Reshaping a minibinder against a terminase-like ATPase domain

A tryptophan on one of the target's helices offers its broad indole ring to the binder, with a charged aspartate a turn away. Both belong to a bacterial terminase large subunit-like ATPase domain-containing protein, possibly represented here by just one domain. Our binder is a 64-residue minibinder. All structures and outcomes here are computed predictions, not measurements.

Target: MAAFFHTIESFEMSSLRKFASDPAAFRDALRIDADGRAVAFGEIIEPWQQADFAALDPAWQAVAGRADIEPPHRRAWLERPRGHAKTSDLAVMAVWAVAFAPRPLAGVAAAADRDQARLLRDAIARLARLNDWLAATLDVQAYRVVNSRTGSTLEILSSDAPTSYGLTPDFVVADELVHWQSRDLWDSILSASAKRKHCVLNKSTTGSERRVQAARR

Starting binder: MEREEVEIEIEERKEEEIDGIRIISVIIKVKTKDHVSRFLIIYFDYDDGRRLFIFILLSSSRLS

Modelled complex:
């Protein structure tokens, strides 16, 4: 019994160390809820999702302290059967960073409103229920995810809820900025970071977003 | 075996230094045969060694 349990734990620990250095391996093993069934995310991930993850993985490895921050700039080939994934990509990225970064991270996920924040929190809770190796480490609270081993956190904020004073995040994820109607949450996130010494975003309030809108055409 | 070409391109990169804080922003276009996504990544390198990464999905659209 002891040797058997030791062997099983050693094999699982080897897999978990692989996930820490390889977010794609983490996603391949991650079970998600697909129409009431637990399936491996890597079996149903679509090619465009793989491409998005591949484009962002280098930056996430830099968040975790393992790599340079330079994004890729070359073509790549993907060979996968077509699938249909319904899990939030933001939840998957943030879960990887909180679960596997070797040092404590303070993360923020910014949702458009409280309903979206609840949906994101519930998606993370489902991931923990379907993956025992995440549930062993992640404590999914009402609007906060805590890694009990490292102290990493993910605060889930919404643009219609008041405050996140005193935060000095290591990463922020946001989507649907077009639906936010204003820059108030964006500016609040930057202001929370700026209160930590001289970290003030001294920028044009419209520069980057305007260029992106122009490039879309 | 079916291959799908993936193009990952830096559409824009801006780097500046303000009060000893290095700020890099990049817009990444990720294109596959029938989909295009754009992300904004902003990186802050503070003078006390802290770092902040901001990831923003700007757009995600099917082509066709």
């Amino acid at each position: 019994m002891a040797a058997f349990f030791h062997t099983i734990e050693s094999f699982e620990m080897s897999s978990l160390r692989k996930f820490a250095s390889d977010p794609a391996a983490f996603r391949d093993a991650l079970r998600i809820d697909a129409d009431g069934r637990a399936v491996a995310f890597g079996e149903i991930i679509e090619p465009w999702q793989q491409a998005d993850f591949a484009a962002l993985d280098p930056a996430w490895q830099a968040v975790a302290g393992r790599a340079d921050i330079e994004p890729p700039h070359r073509r790549a080939w993907l060979e996968r059967p077509r699938g249909h994934a319904k899990t939030s990509d933001l939840a998957v990225m943030a879960v990887w960073a909180v679960a596997f970064a070797p040092r404590p991270l303070a993360g923020v996920a910014a949702a458009a409103d409280r309903d979206q924040a609840r949906l994101l929190r519930d998606a993370i809770a489902r991931l923990a229920r379907l993956n025992d190796w995440l549930a062993a480490t992640l404590d999914v609270q009402a609007y906060r995810v805590v890694n009990s081993r490292t102290g990493s956190t993910l605060e889930i904020l919404s643009s219609d809820a008041p405050t996140s004073y005193g935060l000095t995040p290591d990463f922020v994820v946001a989507d649907e900025l077009v639906h936010w109607q204003s820059r108030d949450l964006w500016d609040s996130i930057l202001s929370a970071s700026a209160k930590r010494k001289h970290c003030v975003l001294n920028k044009s309030t419209t520069g980057s977003e305007r260029r992106v809108q122009a490039a879309r055409r | 075996m079916e291959r799908e070409e993936v193009e990952i391109e830096i559409e824009e990169r801006k780097e500046e230094e303000i009060d000893g804080i290095r700020i890099i922003s990049v817009i990444i276009k990720v294109k596959t045969k029938d989909h295009v996504s754009r992300f904004l990544i902003i990186y802050f390198d503070y003078d006390d060694g802290r770092r902040l990464f901001i990831f923003i999905l700007l757009s995600s659209s099917r082509l066709s």

The binder's first strand runs beside the target's strand around Leu78, and its fifth pairs with the target's strand around Val172. Its fourth strand lies across the helical surface bearing the target's Trp48, Asp52 and Leu56. Each round mutates the binder and is compared with the current lead, initially the starting design.

Round 1. Q: Will the target be bound less tightly after E12S+I24R+L52Y? A: No, more tightly, by prediction. In the fifth strand, the binder's Leu52 touches the target's Pro169, Asp170 and Phe171. Tyrosine keeps these, reaches Val172, Ala192 and Ser193, and hydrogen-bonds to the Ile189 backbone, as suits a long ring with a polar tip. In the binder's third strand, Arg24 forms a salt bridge with the target's Asp68, where isoleucine had no lasting contact. Binder position 12 stays unengaged. We cannot divide the credit, and all three mutations enter the current lead.

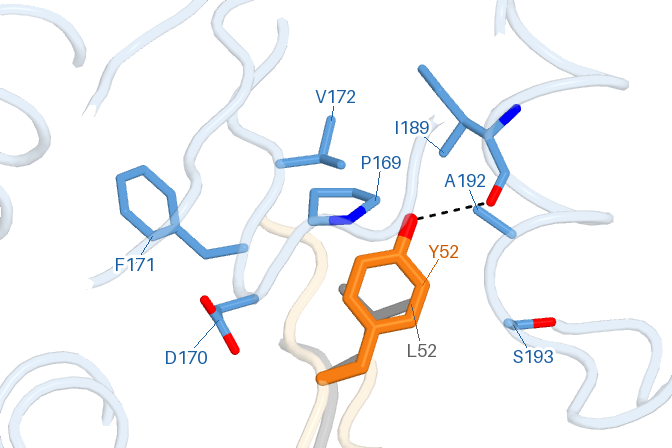
L52Y beside the target's Pro169 to Val172, Ile189, Ala192 and Ser193, with the old side chain gray, the new one orange and target residues blue. Throughout, dashed lines are the polar contacts of just the one model drawn; some don't hold up in repeat predictions, and the text doesn't count them.

Round 2. Q: What consequence does S37H+Y43S have for binding? A: Predicted binding becomes weaker. Both positions lie in the binder's fourth strand. His37 preserves serine's hydrogen bond to the target's Asp52 and adds packing against Asp52 and Trp48, while Ser43 gives up tyrosine's contact with the target's Ala59. The lost ring may outweigh the gain, or histidine may itself fit poorly.

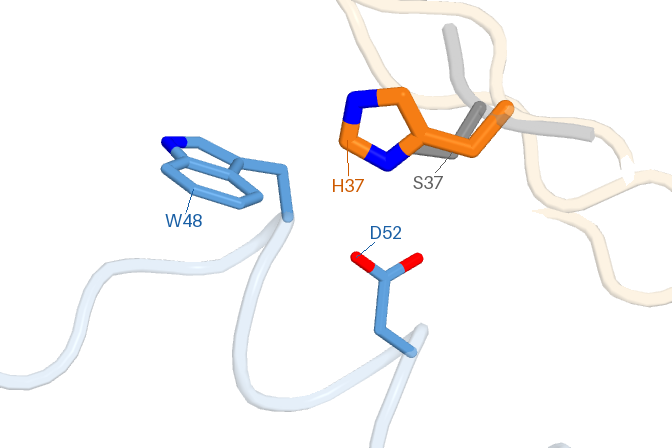
S37H with the target's Trp48 and Asp52.

Round 3. Q: With S37W+F53M, would the binder hold the target more firmly? A: No, far less firmly, the prediction says, and no reliable bound arrangement emerges. In the current lead, the binder's Ser37 hydrogen-bonds to the target's Asp52, and its Phe53 rests against the target's Ala62, Val63 and Phe171. Tryptophan may crowd the first spot, and flexible methionine may fill the second less well than a ring.

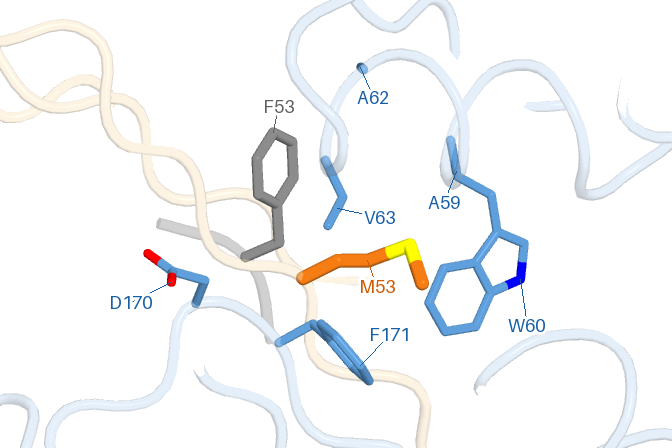
F53M with the target's Ala59, Trp60, Ala62, Val63, Asp170 and Phe171.

Round 4. Q: Could you say whether the binder attaches better after E4D+Y46M? A: No, it is predicted to attach less well. The binder's Asp4 keeps the first strand's backbone bond to the target's Leu78 and adds contact with Pro47. In the fourth strand, Met46 still touches the target's Ser193, but loses tyrosine's hydrogen bond to that backbone and its contact with Lys195. Methionine has no hydroxyl to donate, a plausible cause.

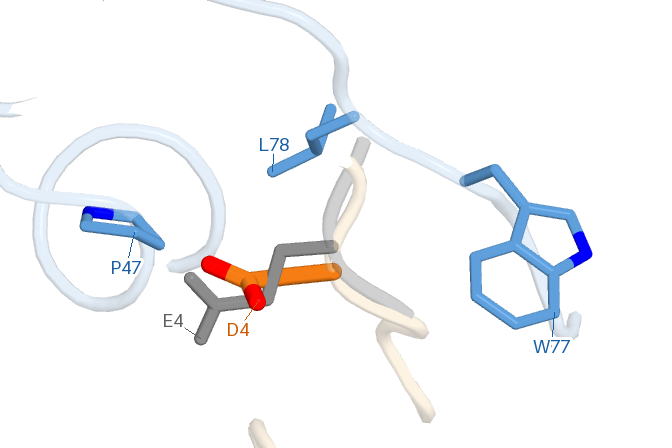
E4D with the target's Pro47, Trp77 and Leu78.

Round 5. Q: Is binding impaired by M1D+R24Y+F53T? A: Yes, severely, in the prediction. The binder's Asp1 abandons methionine's contacts with the target's Glu79, Arg80 and Pro81. Its Tyr24 trades the salt bridge to the target's Asp68 for a glancing touch on Glu70. Its Thr53 keeps the backbone bonds to the target's Asp170 and Val172 and still meets Val63, but no longer Ala62 or Phe171. Any of these losses could matter.

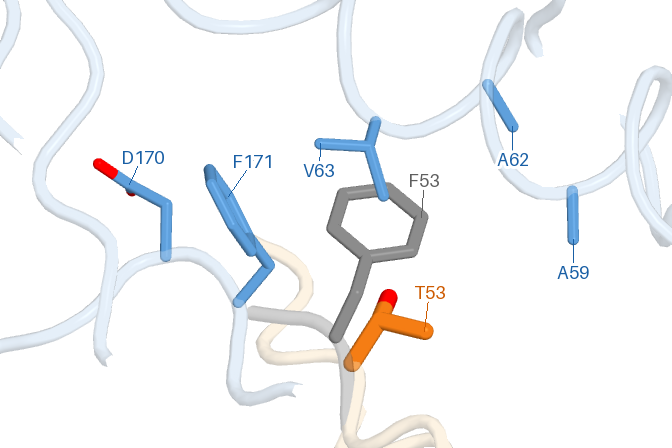
F53T with the target's Ala59, Ala62, Val63, Asp170 and Phe171.

Round 6. Q: Will the target be bound less tightly after R3E+S12E+F53Y? A: Yes, much less tightly, as modelled. In the first strand, the binder's Arg3 lies against the target's Trp77 and Glu79; glutamate loses that packing and brings a like charge near Glu79. The binder's Tyr53 retains the target's Ala62 and Val63 but loses Phe171, and its hydroxyl may be unwelcome in nonpolar surroundings. Binder position 12 again makes no lasting contact.

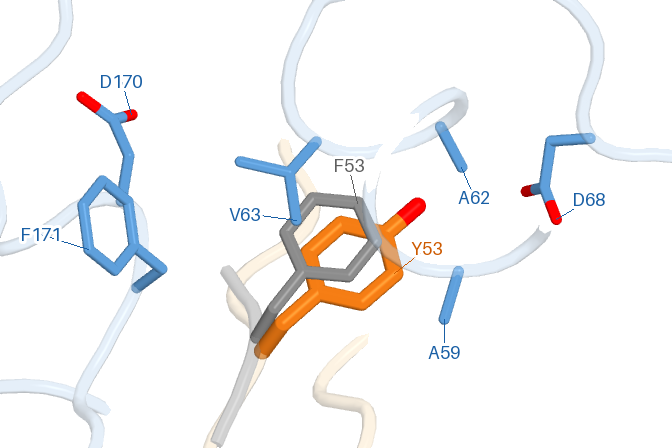
F53Y with the target's Ala59, Ala62, Val63, Asp68, Asp170 and Phe171.

Round 7. Q: What does F39L+L58Q do to binding? A: Computed binding becomes much weaker. The binder's Leu39 meets the target's Asp52 and Leu56, just as phenylalanine does, and its Gln58 grazes the target's Glu176, where leucine was unengaged. These contacts hardly explain the drop. Leucine may cover the helix less fully, and the binder's Tyr52 also loses its hydrogen bond to the target's Ile189.

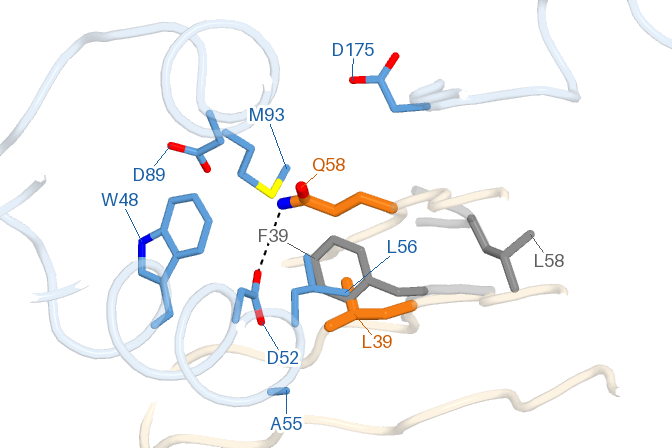
F39L and L58Q with the target's Trp48, Asp52, Ala55, Leu56, Asp89, Met93 and Asp175.

Round 8. Q: With I8L+T32L, would the binder grip more firmly? A: No, the predicted grip is far looser. In the binder's second strand, Leu8 keeps the target's Ala55 but loses Pro72. In the third, Leu32 extends threonine's contact with the target's Trp48 to Pro47 and Leu78. Meanwhile, the binder's Glu2 loses its backbone bond to the target's Arg80. Both mutations remove β-branched residues, which favor strands, so the sheet may suffer despite the added contact.

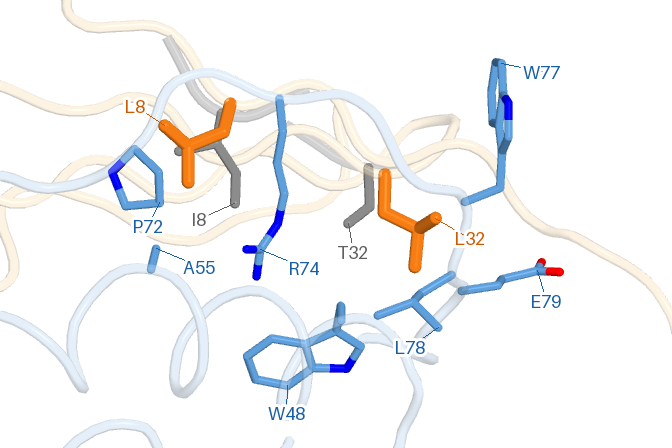
I8L and T32L with the target's Trp48, Ala55, Pro72, Arg74, Trp77, Leu78 and Glu79.

Round 9. Q: Can you tell whether the binder attaches better after F44V+Y46D? A: No, its modelled attachment is much poorer. The binder's Phe44 and Tyr46, in the fourth strand, both rest against the target's Ser193. Val44 loses touch, while Asp46 only brushes Ser193 and forfeits the hydrogen bond to its backbone. As in round 4, the reach and hydroxyl of tyrosine may be missed.

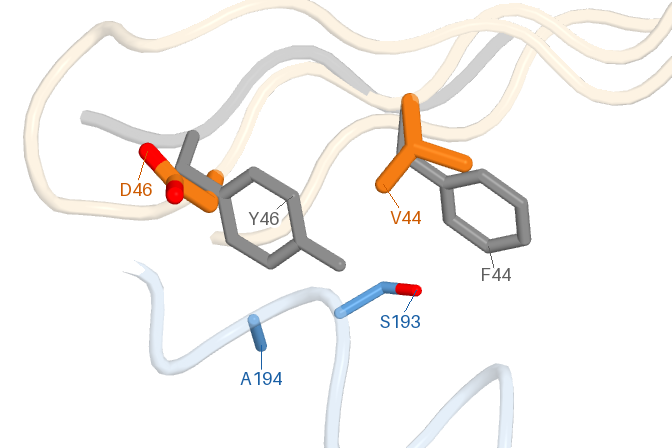
F44V and Y46D near the target's Ser193 and Ala194, with the old binder laid onto the new pose.

Round 10. Q: Is binding impaired by Y43A+D47P? A: Yes, a large impairment is predicted. The binder's Ala43 only skims the target's Ile69, and tyrosine's contact with Ala59 disappears, as with serine in round 2. Binder position 47, in a loop, has no lasting target contact either way, though proline could distort the turn. The binder's Arg51 also loses its salt bridge to the target's Asp68.

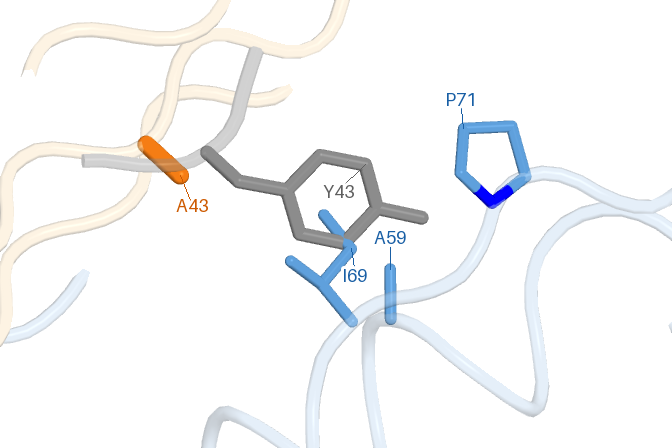
Y43A with the target's Ala59, Ile69 and Pro71.

Round 11. Q: Will the target be held less tightly after E2D+I21H+S37F? A: Yes, far less tightly by prediction, with the binder's placement left uncertain. In the current lead, the binder's Glu2 makes a backbone bond to the target's Arg80, and its Ile21 is unengaged. Phenylalanine at binder position 37 cannot replace serine's hydrogen bond to the target's Asp52. All three larger residues tried there accompany setbacks, which suggests limited room, although none is tested alone.

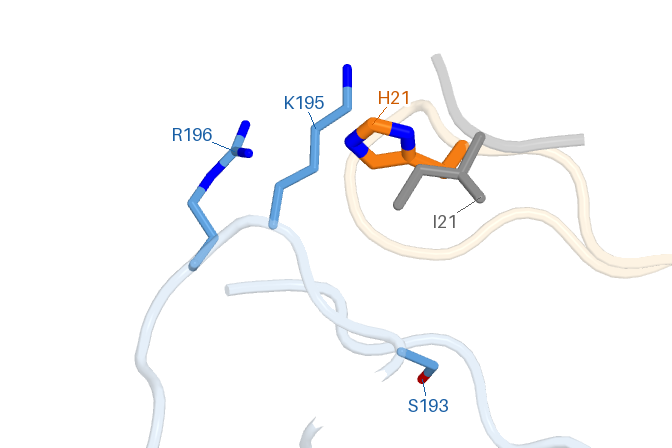
I21H near the target's Ser193, Lys195 and Arg196, with the variant laid onto the earlier design's pose.

Round 12. Q: What consequence does V6K+F53M+L57F have? A: Binding is expected to become far weaker, and no dependable complex is found. Lysine brings length and charge where the binder's Val6, in a loop, meets the target's nonpolar Ala51 and Leu78. Methionine again removes the binder's ring at position 53, and phenylalanine enlarges its Leu57, beside the target's Asp175. We cannot separate their effects.

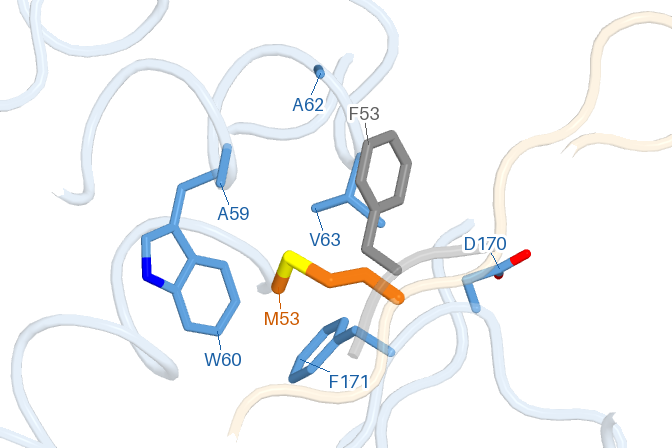
F53M with the target's Ala59, Trp60, Ala62, Val63, Asp170 and Phe171.

Round 13. Q: Given E4S+R51V+L58P, would the binder hold on more firmly? A: No, its computed hold is far weaker, and its position is unresolved. The binder's Glu4 bonds to the target's Leu78 through its backbone, which serine could also do. Valine, however, cannot make the salt bridge from the binder's Arg51 to the target's Asp68. Proline, lacking an amide hydrogen, may disrupt the fifth strand, even though the binder's Leu58 has no lasting target contact.

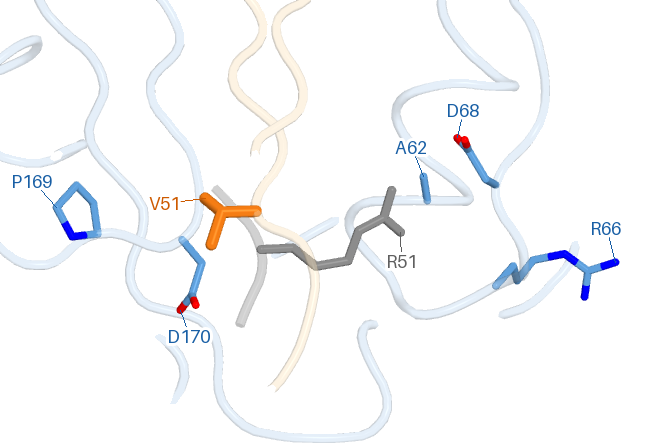
R51V near the target's Ala62, Arg66, Asp68, Pro169 and Asp170, with the variant laid onto the earlier design's pose.

Round 14. Q: Could you say whether attachment improves after I54E+L57F? A: No, predicted attachment is much worse. The binder's Ile54 sits against the target's hydrophobic Val172 and Ile189; glutamate leaves them for Trp186 and a salt bridge with Arg210. The binder's Phe57 repeats leucine's contacts, while its Tyr46 and Tyr52 lose their hydrogen bonds to the target's backbone. The new charge in a nonpolar patch is the likelier cause.

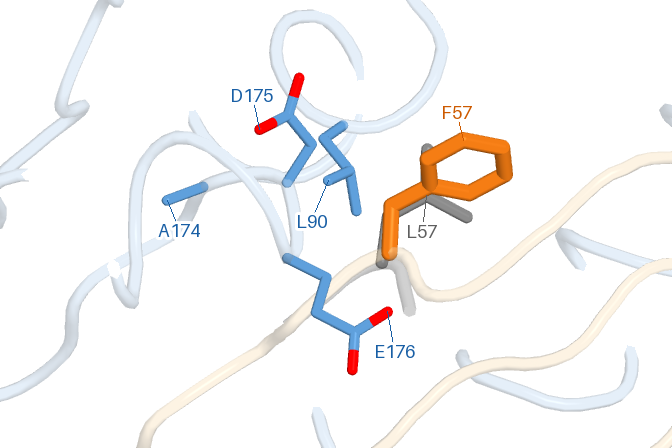
L57F with the target's Leu90, Ala174, Asp175 and Glu176.

Round 15. Q: Is binding impaired by E4R+F39V+R62L? A: Yes, greatly, as computed, and no trustworthy placement results. In the current lead, the binder's Glu4 pairs with the target's Leu78 backbone, its Phe39 covers the target's Asp52 and Leu56, and its Arg62 grazes the target's Glu46. Valine may be too small for that helical surface, echoing round 7, but both charge changes remain suspects.

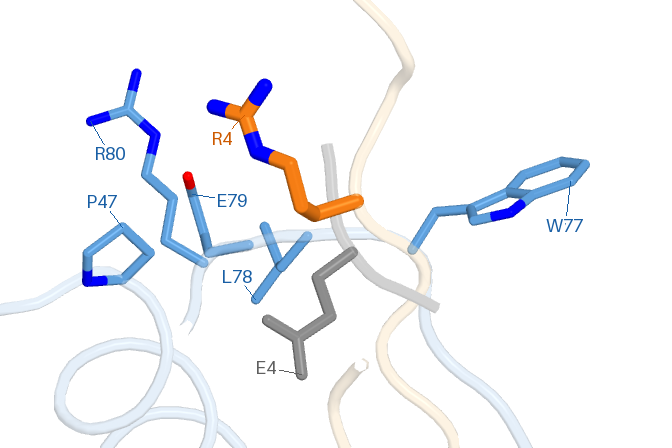
E4R with the target's Pro47, Trp77, Leu78, Glu79 and Arg80.

Round 16. Q: Will the target be bound less tightly after V6A+D47L? A: No, the prediction is tighter binding. The binder's Ala6 gives up valine's packing against the target's Ala51 and Leu78 and its backbone bond to Ala76, merely brushing Ala51, Arg74 and Arg75. The binder's Leu47, like the aspartate before it, has no lasting target contact, though its neighbor Arg50 now lies against the target's Arg196. The contacts do not readily explain the gain. Both mutations join the current lead.

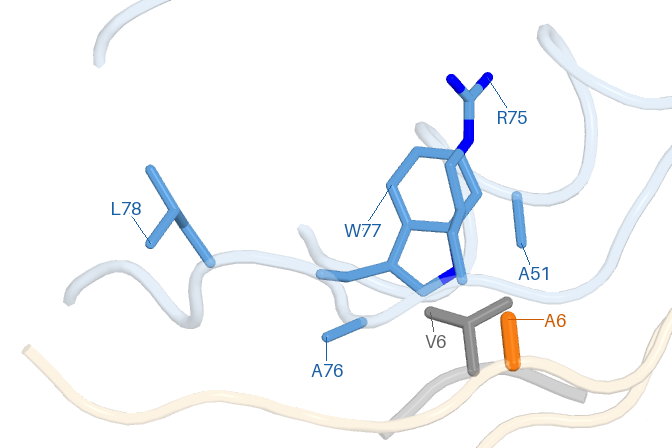
V6A with the target's Ala51, Arg75, Ala76, Trp77 and Leu78.

Round 17. Q: What consequence does I42V+L57F have for binding? A: Hardly any; predicted binding is about the same. Binder position 42 stays unengaged. The binder's Phe57 keeps leucine's contacts with the target's Ala174, Asp175 and Glu176 and reaches Leu90, Met93 and Val173, but the binder shifts and its Arg50 leaves the target's Arg196. The ring seems tolerated here, suggesting that its companions drove the losses in rounds 12 and 14. The current lead stays.

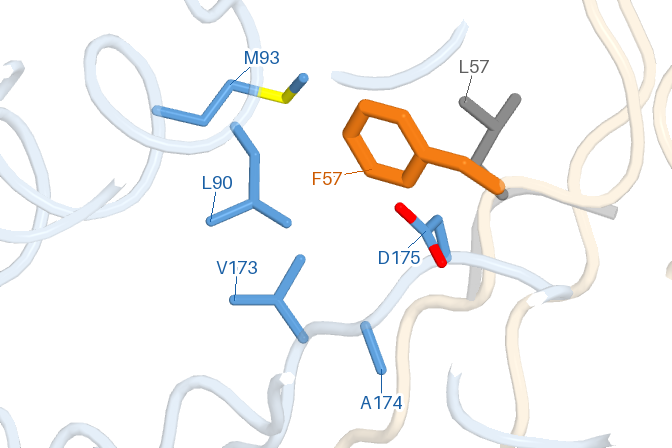
L57F with the target's Leu90, Met93, Val173, Ala174 and Asp175.

The best design overall comes from round 16 and carries V6A+E12S+I24R+D47L+L52Y. It is predicted to bind far better than the starting design, with a confidently modelled interface.

Final binder: MEREEAEIEIESRKEEEIDGIRIRSVIIKVKTKDHVSRFLIIYFDYLDGRRYFIFILLSSSRLS

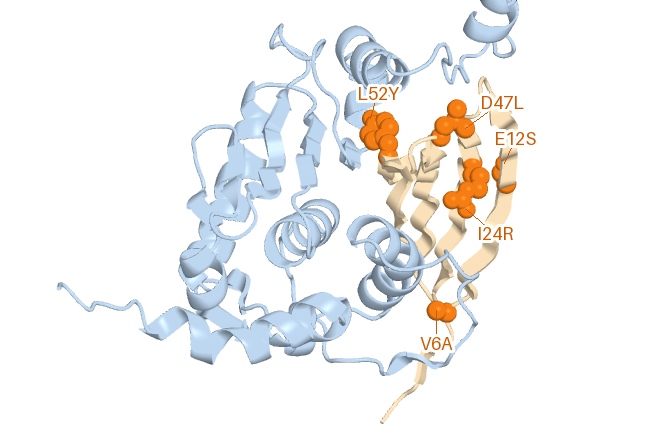
The final complex, with the target pale blue, the binder pale orange and side chains that differ from the start as orange spheres.

So what does this target want? The predictions favor a binder strand paired with the target's Asp170, Val172, Ala174 and Glu176 backbone. Along it, they favor binder Tyr52 spanning the target's Pro169 to Val172 and Ser193, Phe53 against Ala62 and Val63, and hydrophobic Ile54 against Val172 and Ile189. The binder's Phe55 and Ile56, never varied, cover the target's Trp60 and Trp186 respectively, and binder position 57 appears to accept leucine or phenylalanine.

On the neighboring strand, they favor small, polar Ser37 facing the target's Asp52, and rings at binder positions 39, 43 and 46, meeting the target's Leu56, Ala59 and Ser193. The binder's Thr32 and His35 lie against our opening tryptophan, the target's Trp48.

Because every round combines mutations, the warnings are inferences: avoid bulk at binder position 37, replacing those rings, charge at 54, an acid facing the target's Glu79, and proline in the pairing strand. Extra contacts alone do not guarantee better predicted binding.